Designing an antibody Fv against a response regulatory domain-containing protein

The target is a response regulatory domain-containing protein from Bacteria candidate phyla.

Target sequence: MRATPLAGVRILLVDDDELVRDSLQEFFVECGAVVVAAASARAGLKAFTQAPPDVLVSDLRMPPGEDGFWLIAAVRALRPEQGGEVPAVAVTGDVIAASQAMAAGFHAVHGKPPRLPDLAALVARLAGVA

Starting heavy (HC) and light (LC) chains, each numbered sequentially: VH: EVQLLESGGRLVQPGGSLTLSCAASGFTFSSYYMSWLRQAPGKGLEWVSGISGGTGTTYYAASVKGRFTISRDNSKNTLYLQMNSLTADDTAVYYCAKAKGGYIPVLGFDYWGQGTLVTVSS VL: DIQMTQSPSTLSASVGDRVNITCRASQSVYEFLAWYQQKPGKAPKFLMYKGDILGTGVPSRFSGSGSGTEFTLTISSLQPDDFATYYCQHGLYNPTTFGQGTKVEIK

Here is the predicted structure of the unmutated complex.
Amino acid sequence: MRATPLAGVRILLVDDDELVRDSLQEFFVECGAVVVAAASARAGLKAFTQAPPDVLVSDLRMPPGEDGFWLIAAVRALRPEQGGEVPAVAVTGDVIAASQAMAAGFHAVHGKPPRLPDLAALVARLAGVA
Amino acid sequence: EVQLLESGGRLVQPGGSLTLSCAASGFTFSSYYMSWLRQAPGKGLEWVSGISGGTGTTYYAASVKGRFTISRDNSKNTLYLQMNSLTADDTAVYYCAKAKGGYIPVLGFDYWGQGTLVTVSS
Amino acid sequence: DIQMTQSPSTLSASVGDRVNITCRASQSVYEFLAWYQQKPGKAPKFLMYKGDILGTGVPSRFSGSGSGTEFTLTISSLQPDDFATYYCQHGLYNPTTFGQGTKVEIK
Repeated sequence: MRATPLAGVRILLVDDDELVRDSLQEFFVECGAVVVAAASARAGLKAFTQAPPDVLVSDLRMPPGEDGFWLIAAVRALRPEQGGEVPAVAVTGDVIAASQAMAAGFHAVHGKPPRLPDLAALVARLAGVA
Repeated sequence: EVQLLESGGRLVQPGGSLTLSCAASGFTFSSYYMSWLRQAPGKGLEWVSGISGGTGTTYYAASVKGRFTISRDNSKNTLYLQMNSLTADDTAVYYCAKAKGGYIPVLGFDYWGQGTLVTVSS
Repeated sequence: DIQMTQSPSTLSASVGDRVNITCRASQSVYEFLAWYQQKPGKAPKFLMYKGDILGTGVPSRFSGSGSGTEFTLTISSLQPDDFATYYCQHGLYNPTTFGQGTKVEIK
């Protein structure tokens, strides 16, 4: 019997792959999170500015259009009261990009396919609920 | 009106230490990324260190990491740079700068102080 | 680290000339590029951000263009006040870096 380790945690999930996005949203909701999902970096930024989340979870590669590096740069330009220092996790199959993601302002990088219990623990820790 | 005023620059011997201060006014200091930059005589601009608004996350150039410590006191609207183990390569005018944003300087530095000269010489 | 390379390093021009200064980044910085003007003995002045948005009080003869890895600062009709050194800067990734500068001097 699993607790709800993300109870009340607001997550913005940005991933252009519908299957990945739907699977992660379902998982985070099962963990008790409130999830807003976006299919592109620009849709993600729009959702972010409308309602800043407790944690941003974003893919790095989202063709066509702007990628996760553009998204985090735009978020990090914001002031703290606008959510500019939000904890952010990159979820990516591109392990070479991990150091670049950290340099761009992500707090952590998680591989694809994600290990879901590890991802939930990471998000809980970054949100300050674990 | 945004104002930044650096102080503390002086002549120091190699291996010495020095603390720079920057008094800030005219904006909500705690909301913005603040930075120290420097310019050696006749040379270009070099970023030295930065500190985010909010949580105060610190960043350092490789050339100063482990020797310099940036800090801020939001109750006094003051930015600091503690400089240790100084060498001749640290000789420069040091500028205090405010970024347009809070976490990292993605949009650049919209306000600068007048600078304070640090000379490291025997 | 992202390397920022400006060209030319020095530019001689007359009042009234159109001046172009190029900044190249070693990898994409998207639109996140700033320009600064610096006169001898003075602090840098914030000139432009996001590649083409003018800073406060900057005259309209200054304009910017480009994105990704190549950016241009243009002065449409050079004035005496514009003889200075110009720097580009990215803040996209830690560490932030500056170009080496372009000195615009009187011909």

All structures and effects on binding here come from a prediction model, and none is measured.

1. The first mutant combines HC S31→K and HC Y32→E, and its predicted affinity stands about level with that of the starting design. HC Y32 lies against target R79, and the glutamate replaces that contact with a salt bridge. However, HC K31 gives up the serine's hydrogen bond to target E81 and only grazes target P80 and E85. HC T55 also loses packing and a hydrogen bond with target E85, while HC K98 ends up near the like charge of target R79. The gains and losses plausibly cancel, and the starting design remains the current lead.

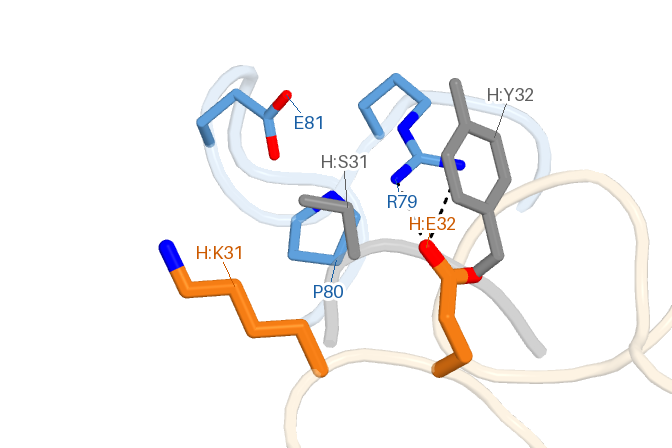
HC S31→K and HC Y32→E beside target R79, P80 and E81, with old side chains in gray, new ones in orange and target residues in blue. The close-ups each come from a single predicted structure, whose polar contacts are dashed; the discussion ignores those that don't recur across predictions.

2. As a result of HC L107→F and LC Y30→H, predicted affinity decreases. HC F107 rests on target A77 as the leucine does, so the visible loss is on the light chain. LC Y30 hydrogen bonds to target D67 and packs against target D67, F69 and W70, whereas histidine keeps only the hydrogen bond and the W70 contact. A new backbone hydrogen bond between HC Y103 and target R76 does not compensate. The smaller ring is a likely cause, although the two changes are not separated.

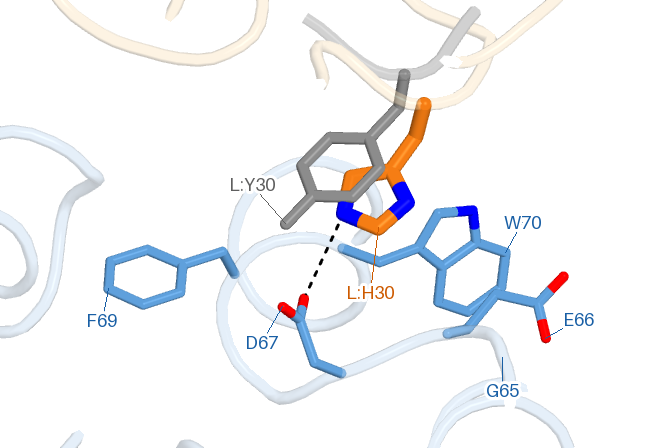
LC Y30→H with target G65, E66, D67, F69 and W70.

3. Relative to the current lead, LC Y30→P weakens the modelled association. Proline has neither an aromatic ring nor a hydroxyl, so the contacts with target D67 and F69 disappear and target W70 is only brushed. HC Y103 again gains its backbone bond to target R76, and again that is not enough. This single change suggests that the site benefits from the tyrosine's combination of broad packing and hydrogen bonding.

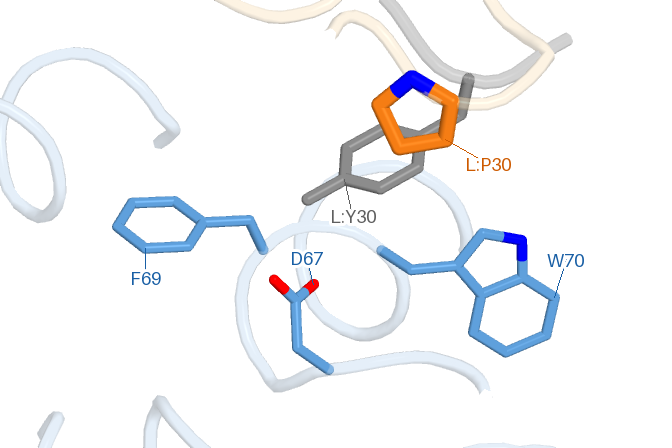
LC Y30→P with target D67, F69 and W70.

4. Per the model, pairing HC I104→D with LC Y30→K probably impairs recognition severely. In the current lead, HC I104 lies against target R76 and LC Y30 covers target D67, F69 and W70. The mutant cannot be placed reliably on the target, so there are no new contacts to read. Opposite charges next to target R76 and D67 look attractive on paper, but they may be a poor exchange for two packing side chains.

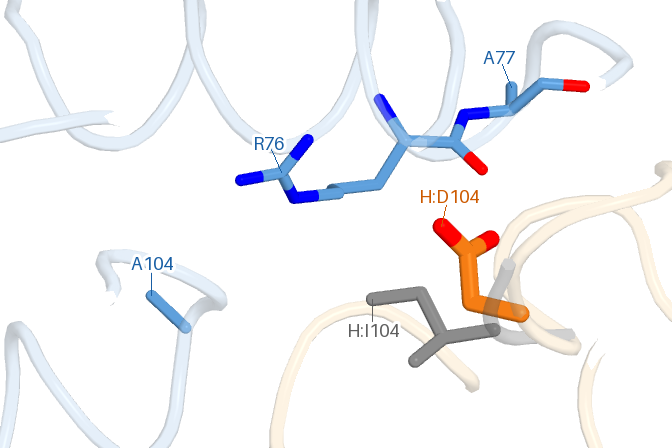
HC I104→D with target R76, A77 and A104, the mutant superimposed on the earlier design's pose.

5. LC E31→P yields a binder expected to grip the target far less firmly than the current lead. The glutamate both packs against target W70 and hydrogen bonds to it. A proline side chain cannot make that bond, and its constrained backbone might disturb the neighbouring LC Y30 and F32. That is only an inference, since the model finds no convincing placement for this mutant either.

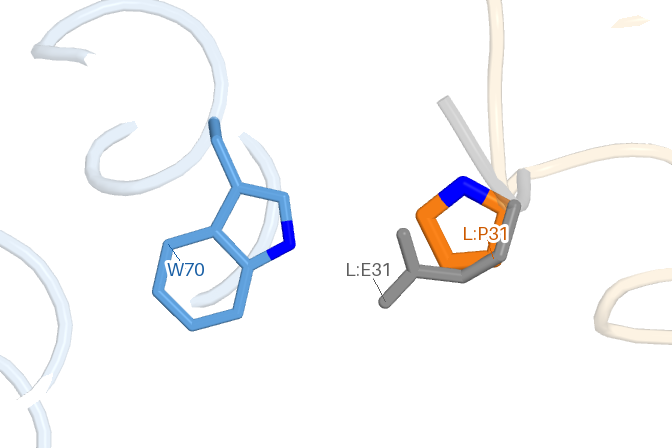
LC E31→P with target W70, the mutant superimposed on the earlier design's pose.

6. Predicted affinity after LC L92→F stands above that of the current lead. Leucine hardly reaches target F69 and A73, while phenylalanine packs against both, and HC V106 picks up a contact with target R76. The larger side chain appears to close a gap over a nonpolar patch of the target helix. This change is carried forward.

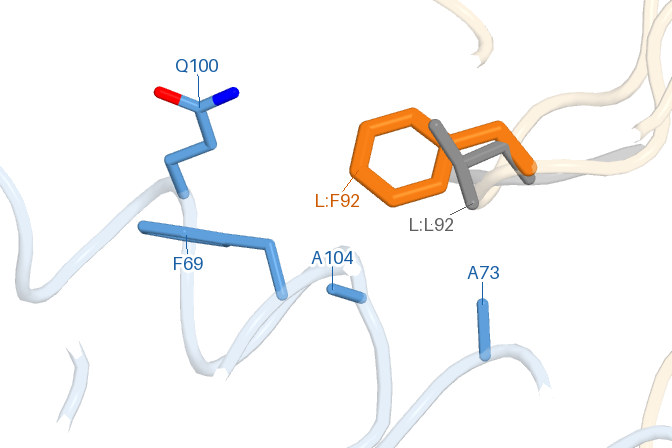
LC L92→F with target F69, A73, Q100 and A104.

7. With LC F32→W and LC Y93→D, computed affinity drops sharply. Tryptophan touches the same target residues as the phenylalanine (W70, A73 and A74), although LC E31 stops packing against target W70. LC D93 keeps the tyrosine's contacts with target A103 and A104 but loses Q100. A carboxylate beside two alanines may pay a cost for shedding water, and the bigger ring may crowd its neighbours. Either or both could be responsible, and neither change is kept.

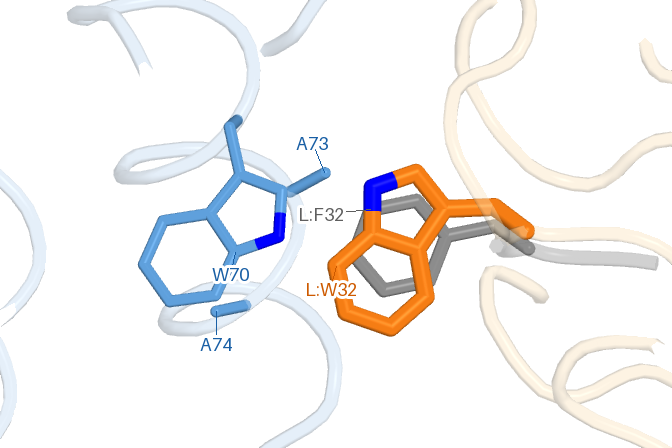
LC F32→W with target W70, A73 and A74.

8. Compared with the current lead, HC Y32→N plus LC F92→M strengthens the predicted association. The asparagine gives up the tyrosine's packing against target R79 and finds no stable partner. Methionine, long and flexible, still covers target F69 and A73. Elsewhere, LC Y93 gains a hydrogen bond to target Q100 and HC Y103 a backbone bond to target R76, while LC E31 loses its packing against target W70. The interface may simply settle better, but neither change can take the credit alone. Both enter the current lead.

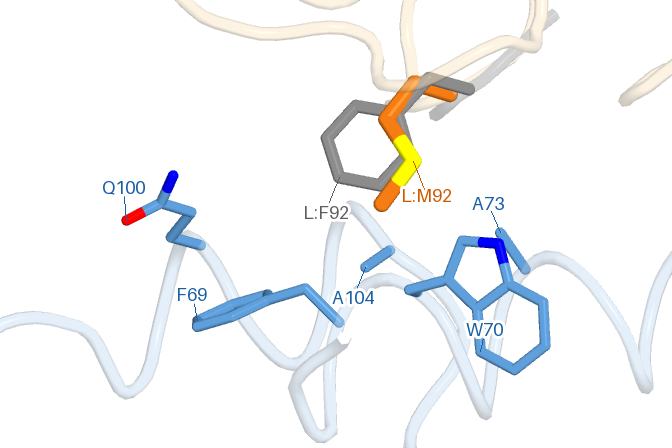
LC F92→M with target F69, W70, A73, Q100 and A104.

9. According to the model, HC G102→E with LC M92→L probably does major harm to recognition. The glycine sits lightly along target residues 76 to 80, whereas glutamate presses against target E85, bringing two negative charges together. LC L92 only skims target F69, A73 and A104. Target R76 also loses its backbone bond to HC Y103 and its packing with HC I104 and V106. Repulsion and looser packing may both contribute.

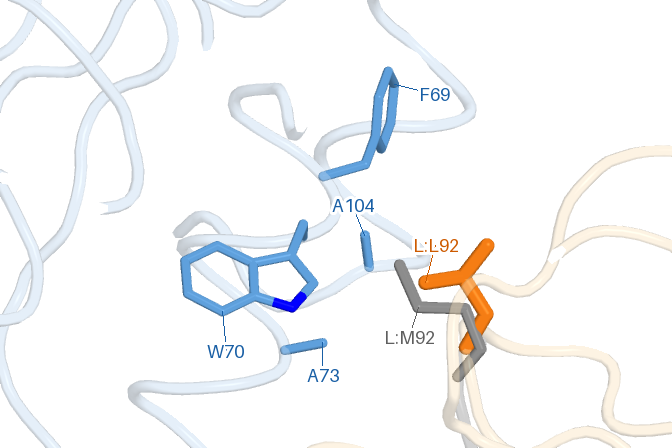
LC M92→L with target F69, W70, A73 and A104.

10. HC G101→M together with HC I104→D gives a binder predicted to hold the target much less firmly than the current lead. Beforehand, HC G101 grazes target A77 and HC I104 packs against target R76. The mutant docks differently: HC M101 meets target E26, F27 and L116, while HC D104 forms a salt bridge with target R115 and a hydrogen bond to the backbone of target L116. These contacts sound favorable, but their location suggests that the original fit has been disrupted. Both mutants containing HC D104 fare badly, though each carries a second change.

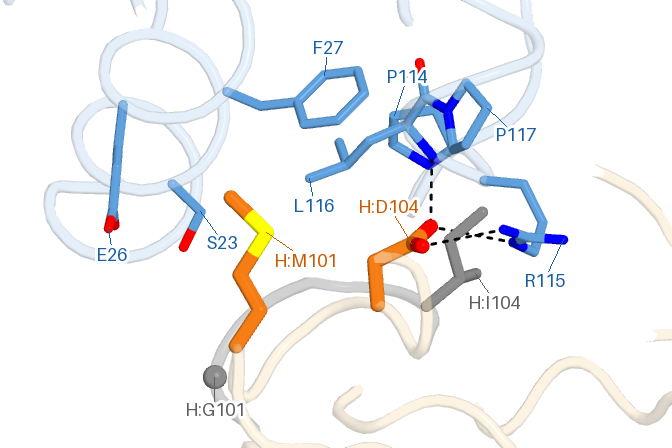
HC I104→D and HC G101→M with target S23, E26, F27, P114, R115, L116 and P117, the old binder superimposed on the new pose.

11. After HC T55→V and LC M92→L, modelled affinity stands far below that of the current lead. HC T55 has only a marginal contact with target E85 at this stage, and valine has no steady contact. Leucine again falls short of packing against target F69 and A73. LC Q27 and Y93 lose their hydrogen bonds to target Q100, and LC Y30 its packing against target D67. Taken with mutants 6 and 9, this points to leucine as a poor fit at LC 92, without clearing the valine.

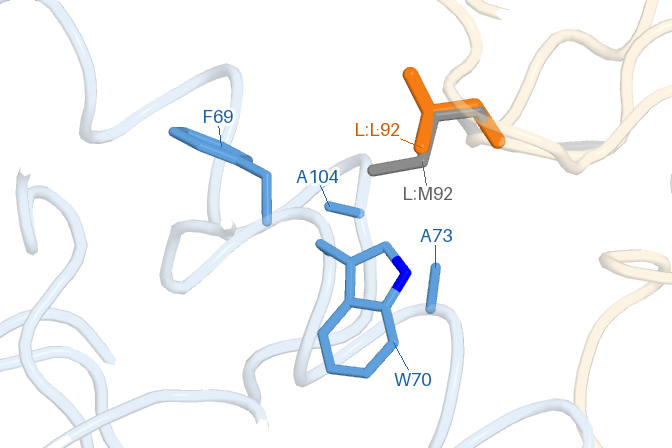
LC M92→L beside target F69, W70, A73 and A104.

12. As a result of LC F32→L, predicted affinity falls steeply. The phenylalanine lies against target W70 and A73, while leucine just brushes A73. HC V106 also loses target A73, and LC Y93 its hydrogen bond to target Q100. A new backbone bond between HC G102 and target A77 does not make up for this. Hydrophobicity alone seems insufficient here, and the flat ring probably helps seat both chains on the helix.

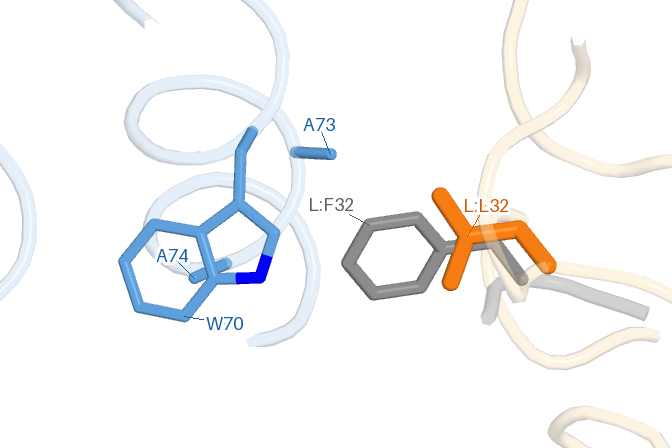
LC F32→L with target W70, A73 and A74.

13. Relative to the current lead, HC K100→E with HC G101→S strengthens the computed association. The lysine has no stable target partner, but glutamate packs against target R79 and forms a salt bridge with it. Serine turns the glycine's glancing contact with target A77 into proper packing. HC Y103 gains target G105 while losing target E85 and its backbone bond to target R76. Complementary charge and a little added volume are both plausible contributors, and the pair is carried forward.

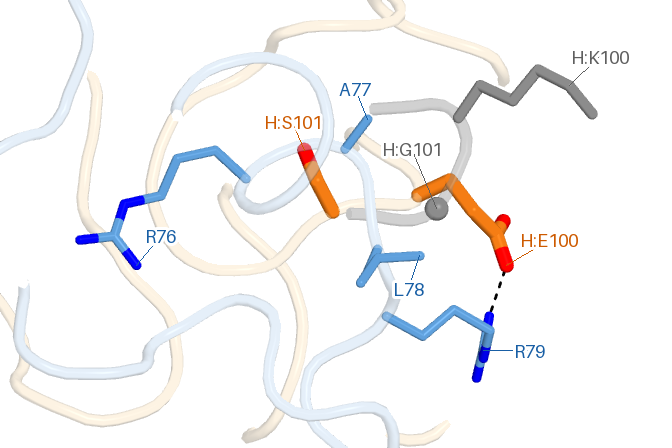
HC G101→S and HC K100→E with target R76, A77, L78 and R79.

14. Per the model, HC L107→G probably impairs recognition. Removing the side chain removes its packing against target A77, and an added contact between LC Y93 and target F69 does not offset the loss. Glycine may also make the loop more flexible. The leucine stays.

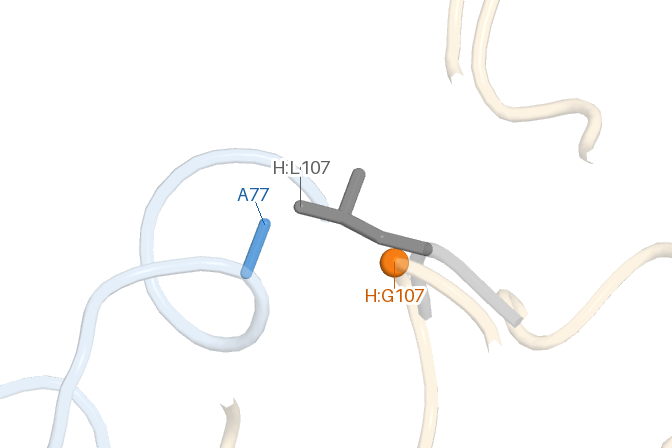
HC L107→G with target A77.

The best design overall is mutant 13, which carries HC Y32→N, HC K100→E, HC G101→S and LC L92→M. It is predicted to bind far better than the starting design, and its interface is modelled with confidence.

Final sequences: VH: EVQLLESGGRLVQPGGSLTLSCAASGFTFSSNYMSWLRQAPGKGLEWVSGISGGTGTTYYAASVKGRFTISRDNSKNTLYLQMNSLTADDTAVYYCAKAESGYIPVLGFDYWGQGTLVTVSS VL: DIQMTQSPSTLSASVGDRVNITCRASQSVYEFLAWYQQKPGKAPKFLMYKGDILGTGVPSRFSGSGSGTEFTLTISSLQPDDFATYYCQHGMYNPTTFGQGTKVEIK

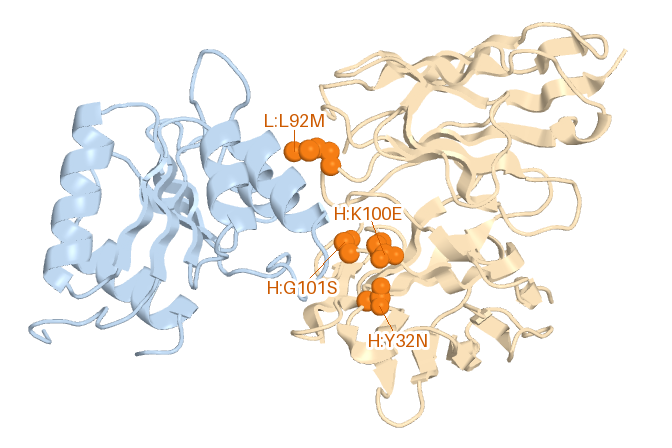
The whole final complex, with the target in pale blue, the binder in pale orange and the side chains that differ from the start as orange spheres.

Against this target, the predictions favor close light chain packing over target F69, W70, A73 and A74. That means phenylalanine at LC 32, tyrosine at LC 30 with its hydrogen bond to target D67, and glutamate at LC 31 bonding to target W70. LC 92 does best with a nonpolar side chain that reaches further than leucine, such as methionine or phenylalanine. Tyrosine at LC 93 extends the interface to target Q100, A103 and A104.

On the heavy chain, they favor aromatic and aliphatic packing around target R76 and A77, supplied by HC Y103, I104, V106 and L107. They also favor the pairing of an acid at HC 100, facing target R79, with a small serine at HC 101 against target A77.

The clearest things to avoid, each tested alone, are proline at LC 30 or 31, leucine at LC 32 or 92, and glycine at HC 107. Acids at HC 102, HC 104 and LC 93, histidine or lysine at LC 30, and extra bulk at LC 32 or HC 101 also look unfavorable, though that evidence comes only from paired changes.